# A Nanobody on an Aromatic, Acidic Surface

## The surface and its partner

The surface covered here is built largely from aromatic side chains, tyrosines and a tryptophan, with acidic groups among them. It belongs to a peptidase inhibitor family I36 protein from Streptomycetaceae, and the sequence shown may be one domain of that protein. The partner is a nanobody, a single antibody domain that binds through three loops, CDR1, CDR2 and CDR3. All the structures, and all the gains and losses in binding, are a structure prediction model's judgment of each interface; none is a laboratory measurement.

Target sequence: MAAAFLAGSSGSASADSSDCKSGWVCLWDYPGYDGAAWSAASGPGYYTVGSKVQGKVSSIWNNSSRTVYLWSECDNYIVLGPGASVYDLSDYNCGGTVYNTWNNRTDSLDIV

Starting nanobody sequence: EVQLVESGGGLVQAGGSLRLSCVASGIINLDHAMAWYRQPPGNERDWVATIQRDITISADSVKGRFTVSRDNAKNTLYLQMNSLEPEDTATYYCWDAKNNIWGQGTLVTVSS

Predicted structure:
Amino acid sequence: MAAAFLAGSSGSASADSSDCKSGWVCLWDYPGYDGAAWSAASGPGYYTVGSKVQGKVSSIWNNSSRTVYLWSECDNYIVLGPGASVYDLSDYNCGGTVYNTWNNRTDSLDIV
Amino acid sequence: EVQLVESGGGLVQAGGSLRLSCVASGIINLDHAMAWYRQPPGNERDWVATIQRDITISADSVKGRFTVSRDNAKNTLYLQMNSLEPEDTATYYCWDAKNNIWGQGTLVTVSS
């Protein structure tokens, strides 16, 4: 059974993420909501991470009113409630050793 | 190559139950995401539920009533639909997210 991390209790994407419009879930290739970006603006569903950031995702902001589930090859998964964010995915352990992080590993997501 | 065949659709009275099946053929890797979508008559295709390994996520409109499961030994994805409502009337499709392959659909009609 995969374990969940709950993101967003500690953070909020701020002015540096202004291009992430209300209702969007936005992913970036650098920590701190910076660099190349990809967003899911459609309603509920399963989404494969777009090519602009595929294999490179380092930060995420759920600027929607929906819950987001992040998927990867990690032994666990990450849940972002409405408004939640992850400043640096390297802060999340992927399973196995402590050096194995979520950085650059997000493959897909569900928006509920 | 993977092919998906849905079955189990039909006419059912409101409050009733149906179990849909989606049999996958070809070389199967069942650890990847699979999903159910539905298309009501005259409407867009709507996400119903996703299964990612052992975790299932469902749309709010069906939560508590529909259950997704799979049997890896039989290469089959299931959708158990309980407490059916007329608004659940739709063609139901299974989808293999990894290969972007859709089944042909099975029609569910819920009468009042």
């Amino acid at each position: 059974m995969a374990a969940a991390f709950l993101a967003g209790s500690s953070g909020s994407a701020s002015a540096d993420s202004s291009d992430c419009k209300s209702g969007w879930v936005c992913l970036w290739d650098y920590p701190g909501y910076d660099g190349a970006a990809w967003s899911a603006a459609s309603g509920p569903g399963y989404y494969t991470v777009g090519s602009k950031v595929q294999g490179k995702v380092s930060s995420i902001w759920n600027n929607s009113s929906r819950t987001v589930y992040l998927w990867s090859e990690c032994d666990n998964y990450i849940v972002l409630g409405p408004g939640a964010s992850v400043y640096d995915l390297s802060d999340y352990n992927c399973g196995g050793t402590v050096y194995n992080t979520w950085n650059n590993r997000t493959d897909s997501l569900d928006i509920v | 190559e993977v092919q998906l065949v849905e079955s189990g659709g039909g006419l059912v009275q409101a409050g009733g139950s149906l179990r849909l099946s989606c049999v996958a053929s070809g070389i199967i890797n069942l650890d990847h995401a699979m999903a159910w979508y539905r298309q009501p008559p005259g409407n867009e295709r709507d996400w119903v539920a996703t299964i990612q390994r052992d975790i299932t996520i469902s749309a709010d409109s069906v939560k508590g009533r529909f259950t997704v499961s799979r049997d890896n030994a039989k290469n089959t994805l299931y959708l158990q639909m309980n407490s059916l409502e007329p608004e659940d009337t739709a063609t139901y499709y299974c989808w293999d997210a990894k290969n972007n392959i859709w089944g042909q659909g099975t029609l569910v009609t819920v009468s009042s």

Residues are numbered sequentially along each chain as shown, not by an antibody scheme.

In the starting pose, the binder's CDR2 does most of the work. Its T50 hydrogen-bonds to the target's D110, Q52 lies against W71, and R53 hydrogen-bonds to the backbone of C74. I55 contacts A2, W71 and Y77, while I57 contacts Y69 and W71. Around this loop, A33 in CDR1 and both W95 and A97 in CDR3 rest on the target's Y46, and the framework residue W47 touches P44, G45 and V112. Each variant below is made from the best design so far, called the parent.

## CDR2 against D110 and W71

The first variant carries the edit T50V, at the start of CDR2. Its predicted binding is far reduced, and the parent stays as it was. In the parent, T50 both touches D110 and hydrogen-bonds to it. Valine is close to threonine in size but has no hydroxyl, so the likely cost is that hydrogen bond, left without a replacement beside an acidic residue. The model finds no trustworthy pose for this variant, so its new contacts cannot be read.

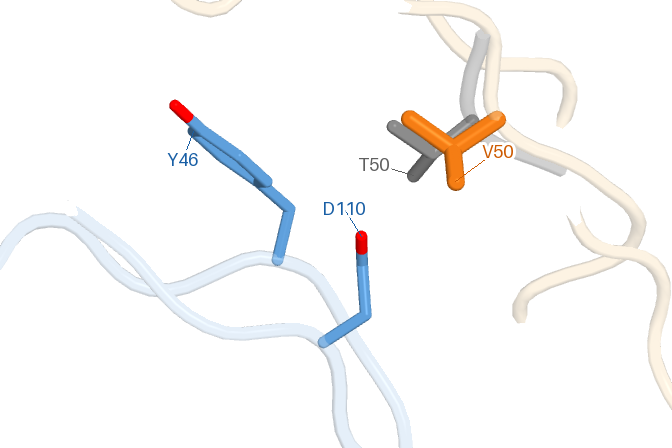
Edit T50V, with the old side chain in gray, the new one in orange and the target's Y46 and D110 in blue. The close-ups each come from a single predicted structure, whose polar contacts are dashed; only those that persist from model to model count as bonds in the text.

The next edit is Q52S, two residues further along CDR2. This variant also ranks far worse, and the parent is kept. Q52 lies against the target's W71, a broad aromatic surface. Serine is much shorter and offers little to cover a tryptophan, which may be why the interface is no longer predicted with confidence.

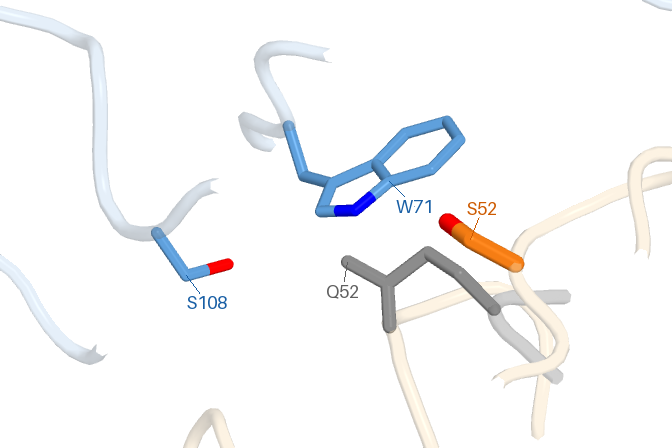
Edit Q52S, shown with the target's W71 and S108.

At the same position, the edit Q52R is computed to be highly favorable, and the variant becomes the new parent. R52 keeps the contact with W71 and adds S72, hydrogen-bonding to that residue's backbone. It also forms a salt bridge with D107. A long, positively charged side chain plausibly suits a place that offers both an aromatic face and an acid. The whole pose shifts too, so the gain may not belong to R52 alone: W47 trades P44 and G45 for Y69, T50 now touches W71 while keeping its hydrogen bond to D110, and R53 hydrogen-bonds to the backbone of E73.

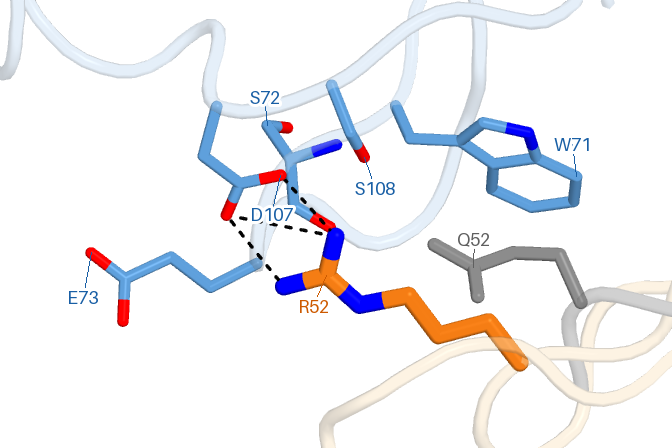
Edit Q52R, shown with the target's W71, S72, E73, D107 and S108.

## The middle of CDR2

Two edits come together in the next variant, R53Y and I55V. Predicted binding is far reduced, and the parent with R52 remains. R53 had held the backbone of E73 and lain against that residue; Y53 only grazes S72, E73 and C74. I55 had reached W71, D75, N76 and Y77, whereas the smaller V55 keeps just W71 and Y77. Both positions lose contact, so the loss may come from either edit or from the two combined.

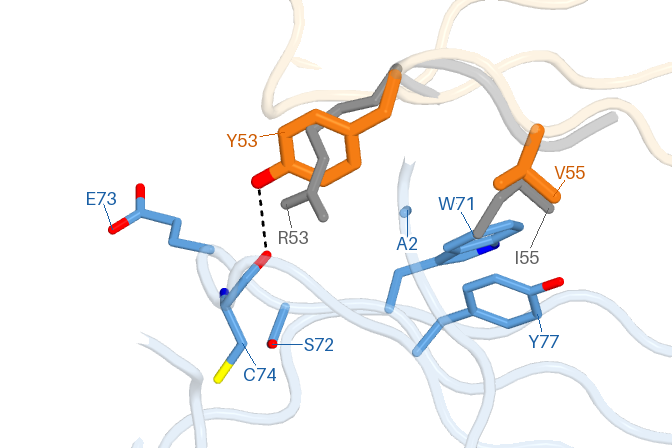
Edits R53Y and I55V, with the old binder laid onto the new pose and the target's A2, W71, S72, E73, C74 and Y77 drawn.

The edit T50N returns to the start of the loop. It is computed to be strongly unfavorable, and the parent is unchanged. This result is instructive because N50 still hydrogen-bonds to D110. What it gives up is the contact with W71, taking Y46 instead. Nearby, W47 moves from Y69 and V112 to P44 and G45, R53 gains a hydrogen bond to the backbone of C74, and I55 loses D75. Asparagine is larger and more polar than threonine, and may fit less well beside the tryptophan. The hydrogen bond to D110, it seems, is not enough by itself.

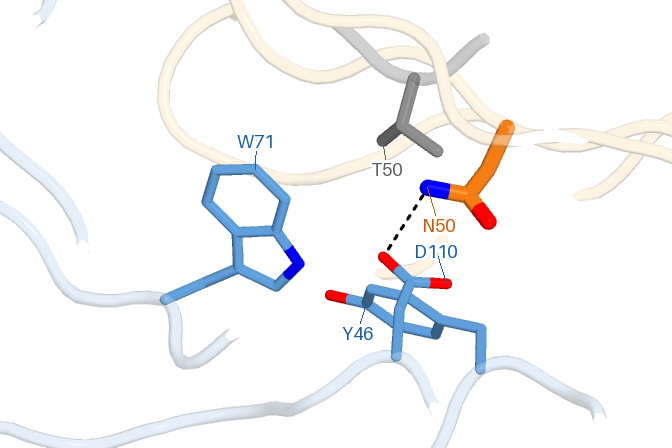
Edit T50N, shown with the target's Y46, W71 and D110.

Next come R52E and S58D, the second at the far end of CDR2. The pair ranks far worse than the parent and is not carried forward. R52 had paired its positive charge with D107; glutamate brings a negative charge to the same acid, where repulsion is the natural expectation. S58 had made only a marginal contact with Y69, so it had less to lose, but its new negative charge could also matter. No reliable pose emerges, and the two effects cannot be separated.

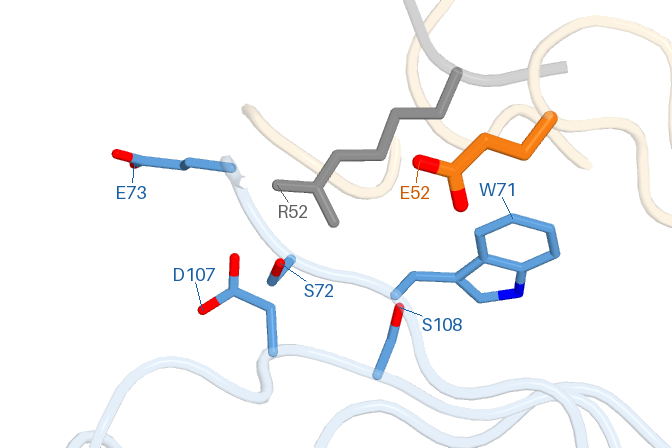
Edit R52E, from the variant that also carries S58D, shown with the target's W71, S72, E73, D107 and S108.

The edit I55L exchanges one greasy side chain for another of the same size but different branching. Predicted binding is improved, and L55 joins R52 in the parent. Leucine keeps all of isoleucine's contacts, with W71, D75, N76 and Y77, and adds A3. The extra nonpolar contact is a reasonable explanation, since it outweighs the loss of W47's contact with Y69.

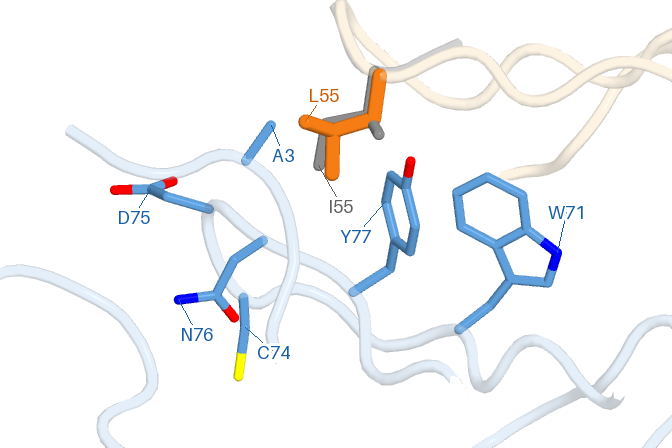
Edit I55L, shown with the target's A3, W71, C74, D75, N76 and Y77.

## The two arginines of CDR2

Both arginines change in the variant with R52F and R53F. It ranks far worse, leaving the parent in place. Here R52 bridges to D107 and hydrogen-bonds to the backbone of S72, while R53 bridges to D75 and hydrogen-bonds to the backbone of E73. Phenylalanine can do neither. Removing two positive charges from an acidic neighborhood probably explains much of the loss, though the share of each edit is unknown and the model offers no dependable pose.

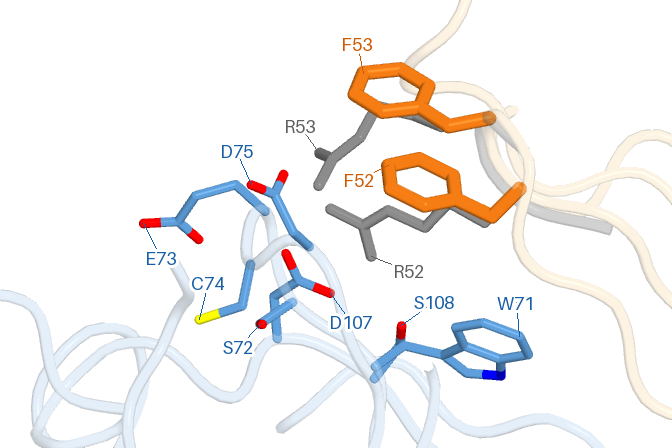
Edits R52F and R53F, with the variant laid onto the earlier design's pose and the target's W71, S72, E73, C74, D75, D107 and S108 drawn.

The following variant combines R53G with I57R, near the end of CDR2. Its predicted binding is drastically reduced, and the parent holds. Glycine removes every side-chain contact R53 had made with E73 and D75. At position 57, isoleucine had been in contact with Y69, W71, Y77 and D110, and arginine puts a charge among those aromatic rings. Either change could be harmful, and with no confident placement the pair cannot be untangled.

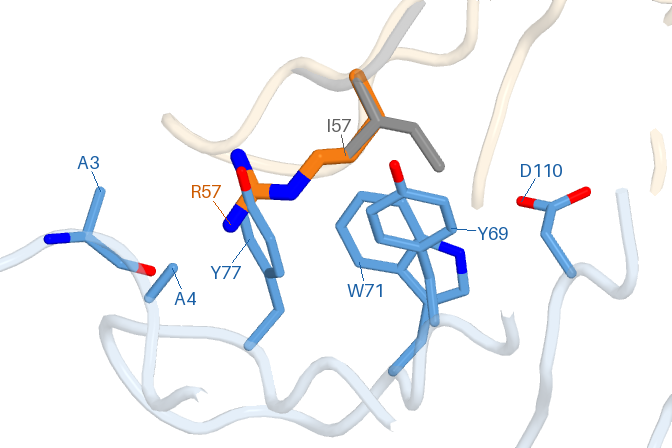
Edit I57R, from the variant that also carries R53G, laid onto the earlier design's pose with the target's A3, A4, Y69, W71, Y77 and D110 drawn.

The edit D54R sits between R53 and L55. Predicted binding is essentially unchanged, so the parent is not replaced. D54 makes no lasting contact with the target, whereas R54 forms a salt bridge with D75. A new salt bridge might be expected to help, but charged groups must give up water to pair, and that cost may cancel the benefit. R53 in the parent already pairs with the same acid.

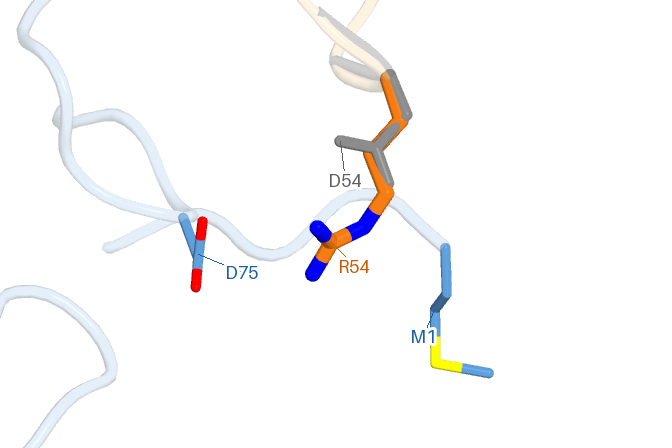
Edit D54R, shown with the target's M1 and D75.

## CDR1, away from the contact

Attention moves to CDR1 with the paired edits N29S and L30I. The variant ranks better than its parent, and both edits are carried forward. Neither residue has a steady contact with the target, before or after. The contacts therefore do not explain the gain, and nothing shows whether one edit or both are responsible.

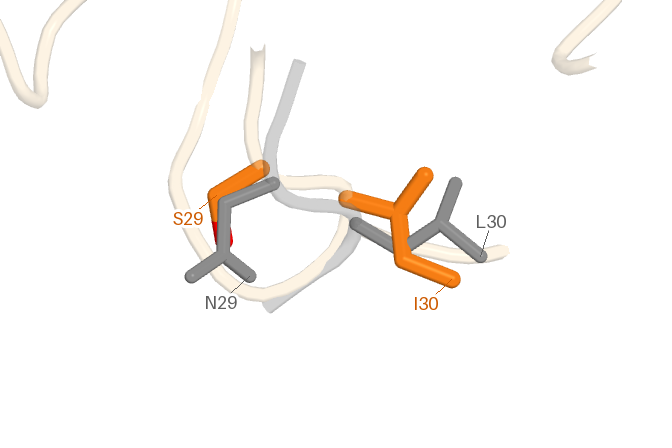
Edits N29S and L30I in CDR1, where no target residue is close enough to be drawn.

## The hydrophobic side chains of CDR2

The next variant joins L55V and I57Y. It is computed to be far less favorable than the parent, which stays. L55 had covered W71, D75, N76 and Y77, and valine is a shorter side chain with less to cover them. I57 had sat among Y69, W71, Y77 and D110, where tyrosine is bulkier and carries a polar hydroxyl. Both edits are plausible causes, but no trustworthy pose is available to choose between them.

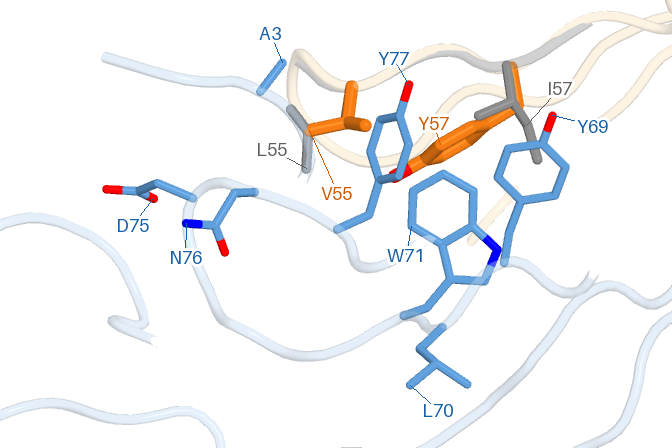
Edits L55V and I57Y, with the variant laid onto the earlier design's pose and the target's A3, Y69, L70, W71, D75, N76 and Y77 drawn.

L55G tests position 55 alone. Predicted binding falls steeply, and the parent is retained. Glycine has no side chain to replace leucine's contacts with W71, D75, N76 and Y77, and it also makes the loop more flexible. Because this is a single edit, the loss can be assigned to it: the side chain at 55 appears to be needed.

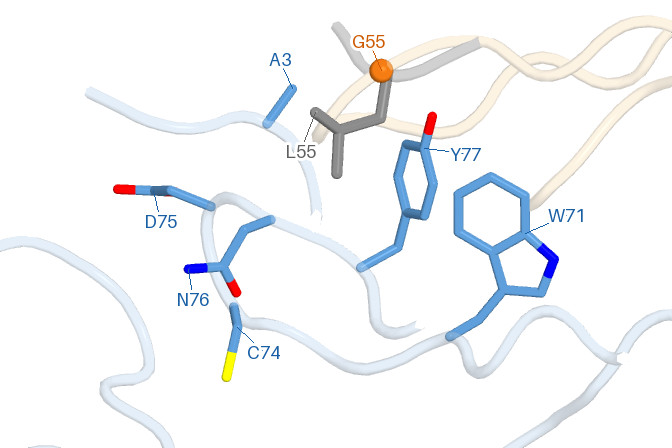
Edit L55G, with the variant laid onto the earlier design's pose and the target's A3, W71, C74, D75, N76 and Y77 drawn.

T50I and L55I arrive together in the next variant. It ranks far worse, and the parent keeps T50 and L55. Isoleucine at 50 cannot hydrogen-bond to D110 through its side chain. Isoleucine at 55 is the starting residue, which an earlier parent tolerated at a moderate disadvantage to leucine. That points toward T50I as the larger problem, but only as an inference, since the edits are not tested apart here.

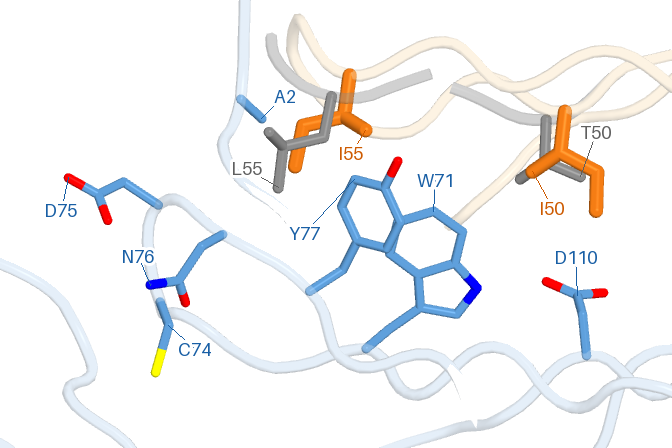
Edits T50I and L55I, shown with the target's A2, W71, C74, D75, N76, Y77 and D110.

## CDR3 over Y46

In CDR3, the edit W95F replaces one aromatic residue with a smaller one. Predicted binding is about the same, and the parent is kept. Both W95 and F95 rest on the target's Y46, so an aromatic ring of either size seems to serve. The only other difference is that I57 loses its contact with D110, with no visible penalty.

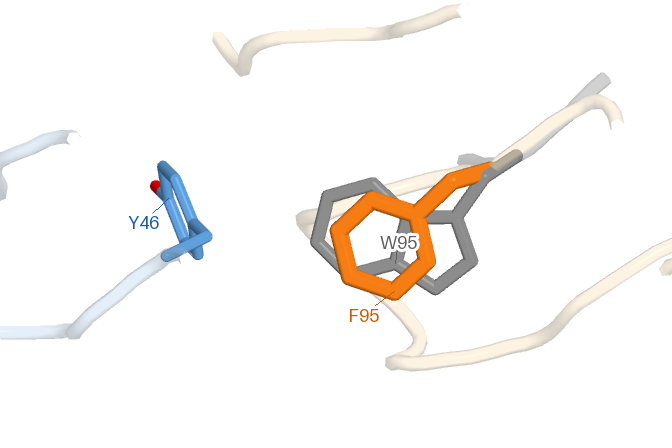
Edit W95F, shown with the target's Y46.

## Positions 50 and 57 beside the aromatic strands

The edit I57P acts alone at a position previously changed only alongside others. The variant ranks far worse, and the parent is unaltered. I57 contacts Y69, W71, Y77 and D110. Proline is a smaller nonpolar residue that also stiffens the backbone, so it may both cover less of the rings and disturb the loop. The model gives no settled pose.

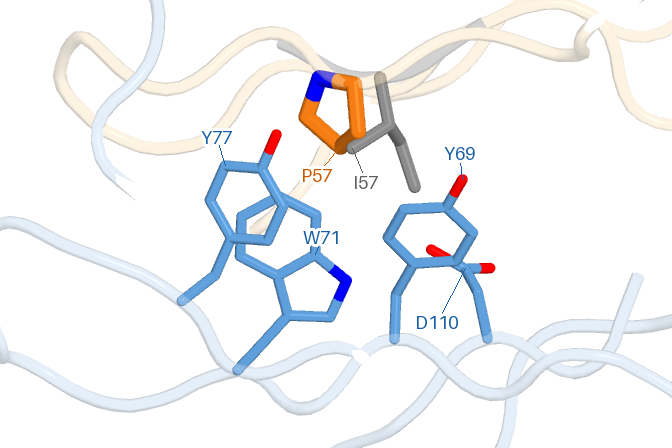
Edit I57P, shown with the target's Y69, W71, Y77 and D110.

T50V is then made again, now in a parent that carries R52, L55, S29 and I30. Predicted binding is again far reduced, and T50 stays. In this parent, T50 touches W71 as well as hydrogen-bonding to D110. Valine could still offer a nonpolar surface to the tryptophan but not the hydrogen bond, so the same explanation holds in both settings.

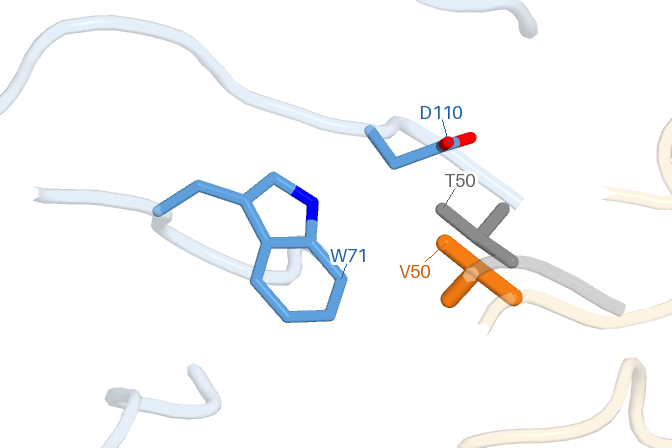
Edit T50V in the later parent, shown with the target's W71 and D110.

The edit I57F keeps position 57 hydrophobic while making it larger and aromatic. It is computed to be strongly unfavorable, and the parent remains. With Y69, W71 and Y77 all nearby, another ring might look welcome. The result suggests instead that size matters here, and that phenylalanine is too bulky for the space isoleucine fills.

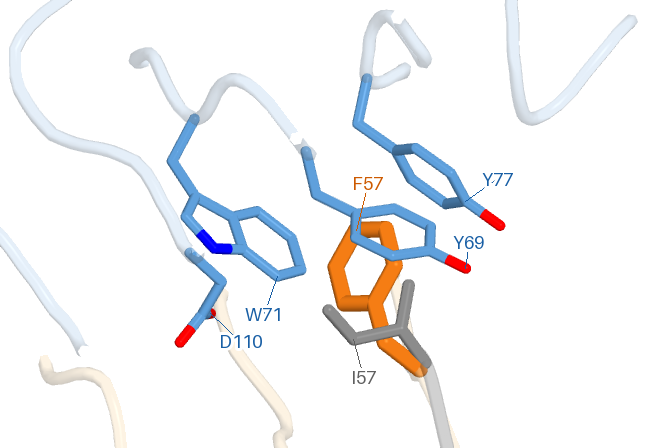
Edit I57F, with the variant laid onto the earlier design's pose and the target's Y69, W71, Y77 and D110 drawn.

Another pair, R53N and I57R, changes both positions at once. Predicted binding is far reduced, and the parent is not replaced. R53 now only brushes E73, C74 and D75, so asparagine has little contact to forfeit, though it does remove a positive charge. I57 has much more at stake, and a charged arginine is a poor match for its aromatic surroundings. That makes I57R the likelier cause, without proving it.

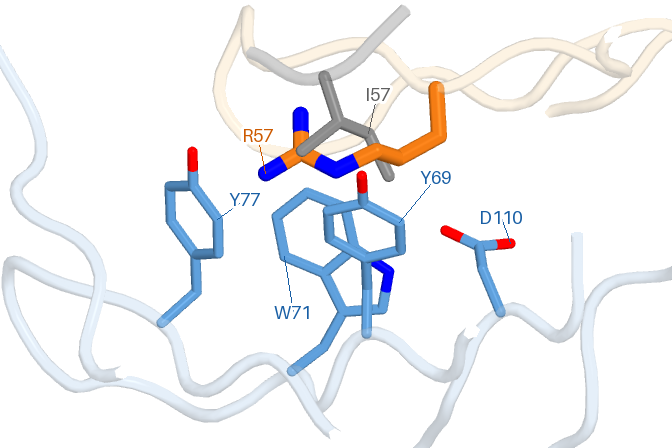
Edit I57R, from the variant that also carries R53N, shown with the target's Y69, W71, Y77 and D110.

## The complete interface

The best design overall carries four edits relative to the start: N29S, L30I, Q52R and I55L. It ranks far better than the starting nanobody, and its interface is predicted with confidence.

Final nanobody sequence: EVQLVESGGGLVQAGGSLRLSCVASGIISIDHAMAWYRQPPGNERDWVATIRRDLTISADSVKGRFTVSRDNAKNTLYLQMNSLEPEDTATYYCWDAKNNIWGQGTLVTVSS

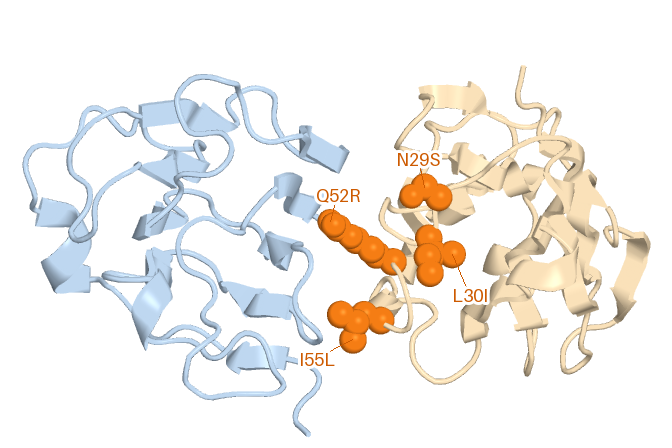
The whole final complex, with the target in pale blue, the binder in pale orange and the side chains that differ from the start as orange spheres.

## What this target wants from a binder

The predictions favor a CDR2 that combines one small hydrogen-bonding residue, one long positive residue and two well-fitted hydrophobic ones. At 50, they favor threonine, which hydrogen-bonds to D110 and touches W71. Valine fails twice on its own, and asparagine fails even with the hydrogen bond intact, so polarity and fit both seem to count. At 52, arginine suits W71, the backbone of S72 and the acid D107. Serine is poor there; glutamate and phenylalanine also appear in failed variants, though only beside other edits.

At 55, leucine is favored over isoleucine for covering W71, D75, N76 and Y77, and glycine is to be avoided. Valine looks doubtful, but is never tested alone. At 57, isoleucine is the only residue that holds up among Y69, W71, Y77 and D110. Proline and phenylalanine each fail alone, while tyrosine and arginine fail in company.

Other positions call for more caution. R53 is never changed by itself, so its importance remains open. An added positive charge at 54 brings no predicted gain, despite its salt bridge with D75. At 95, either tryptophan or phenylalanine can cover Y46. The CDR1 pair S29 and I30 is worth keeping together, with its benefit still unexplained.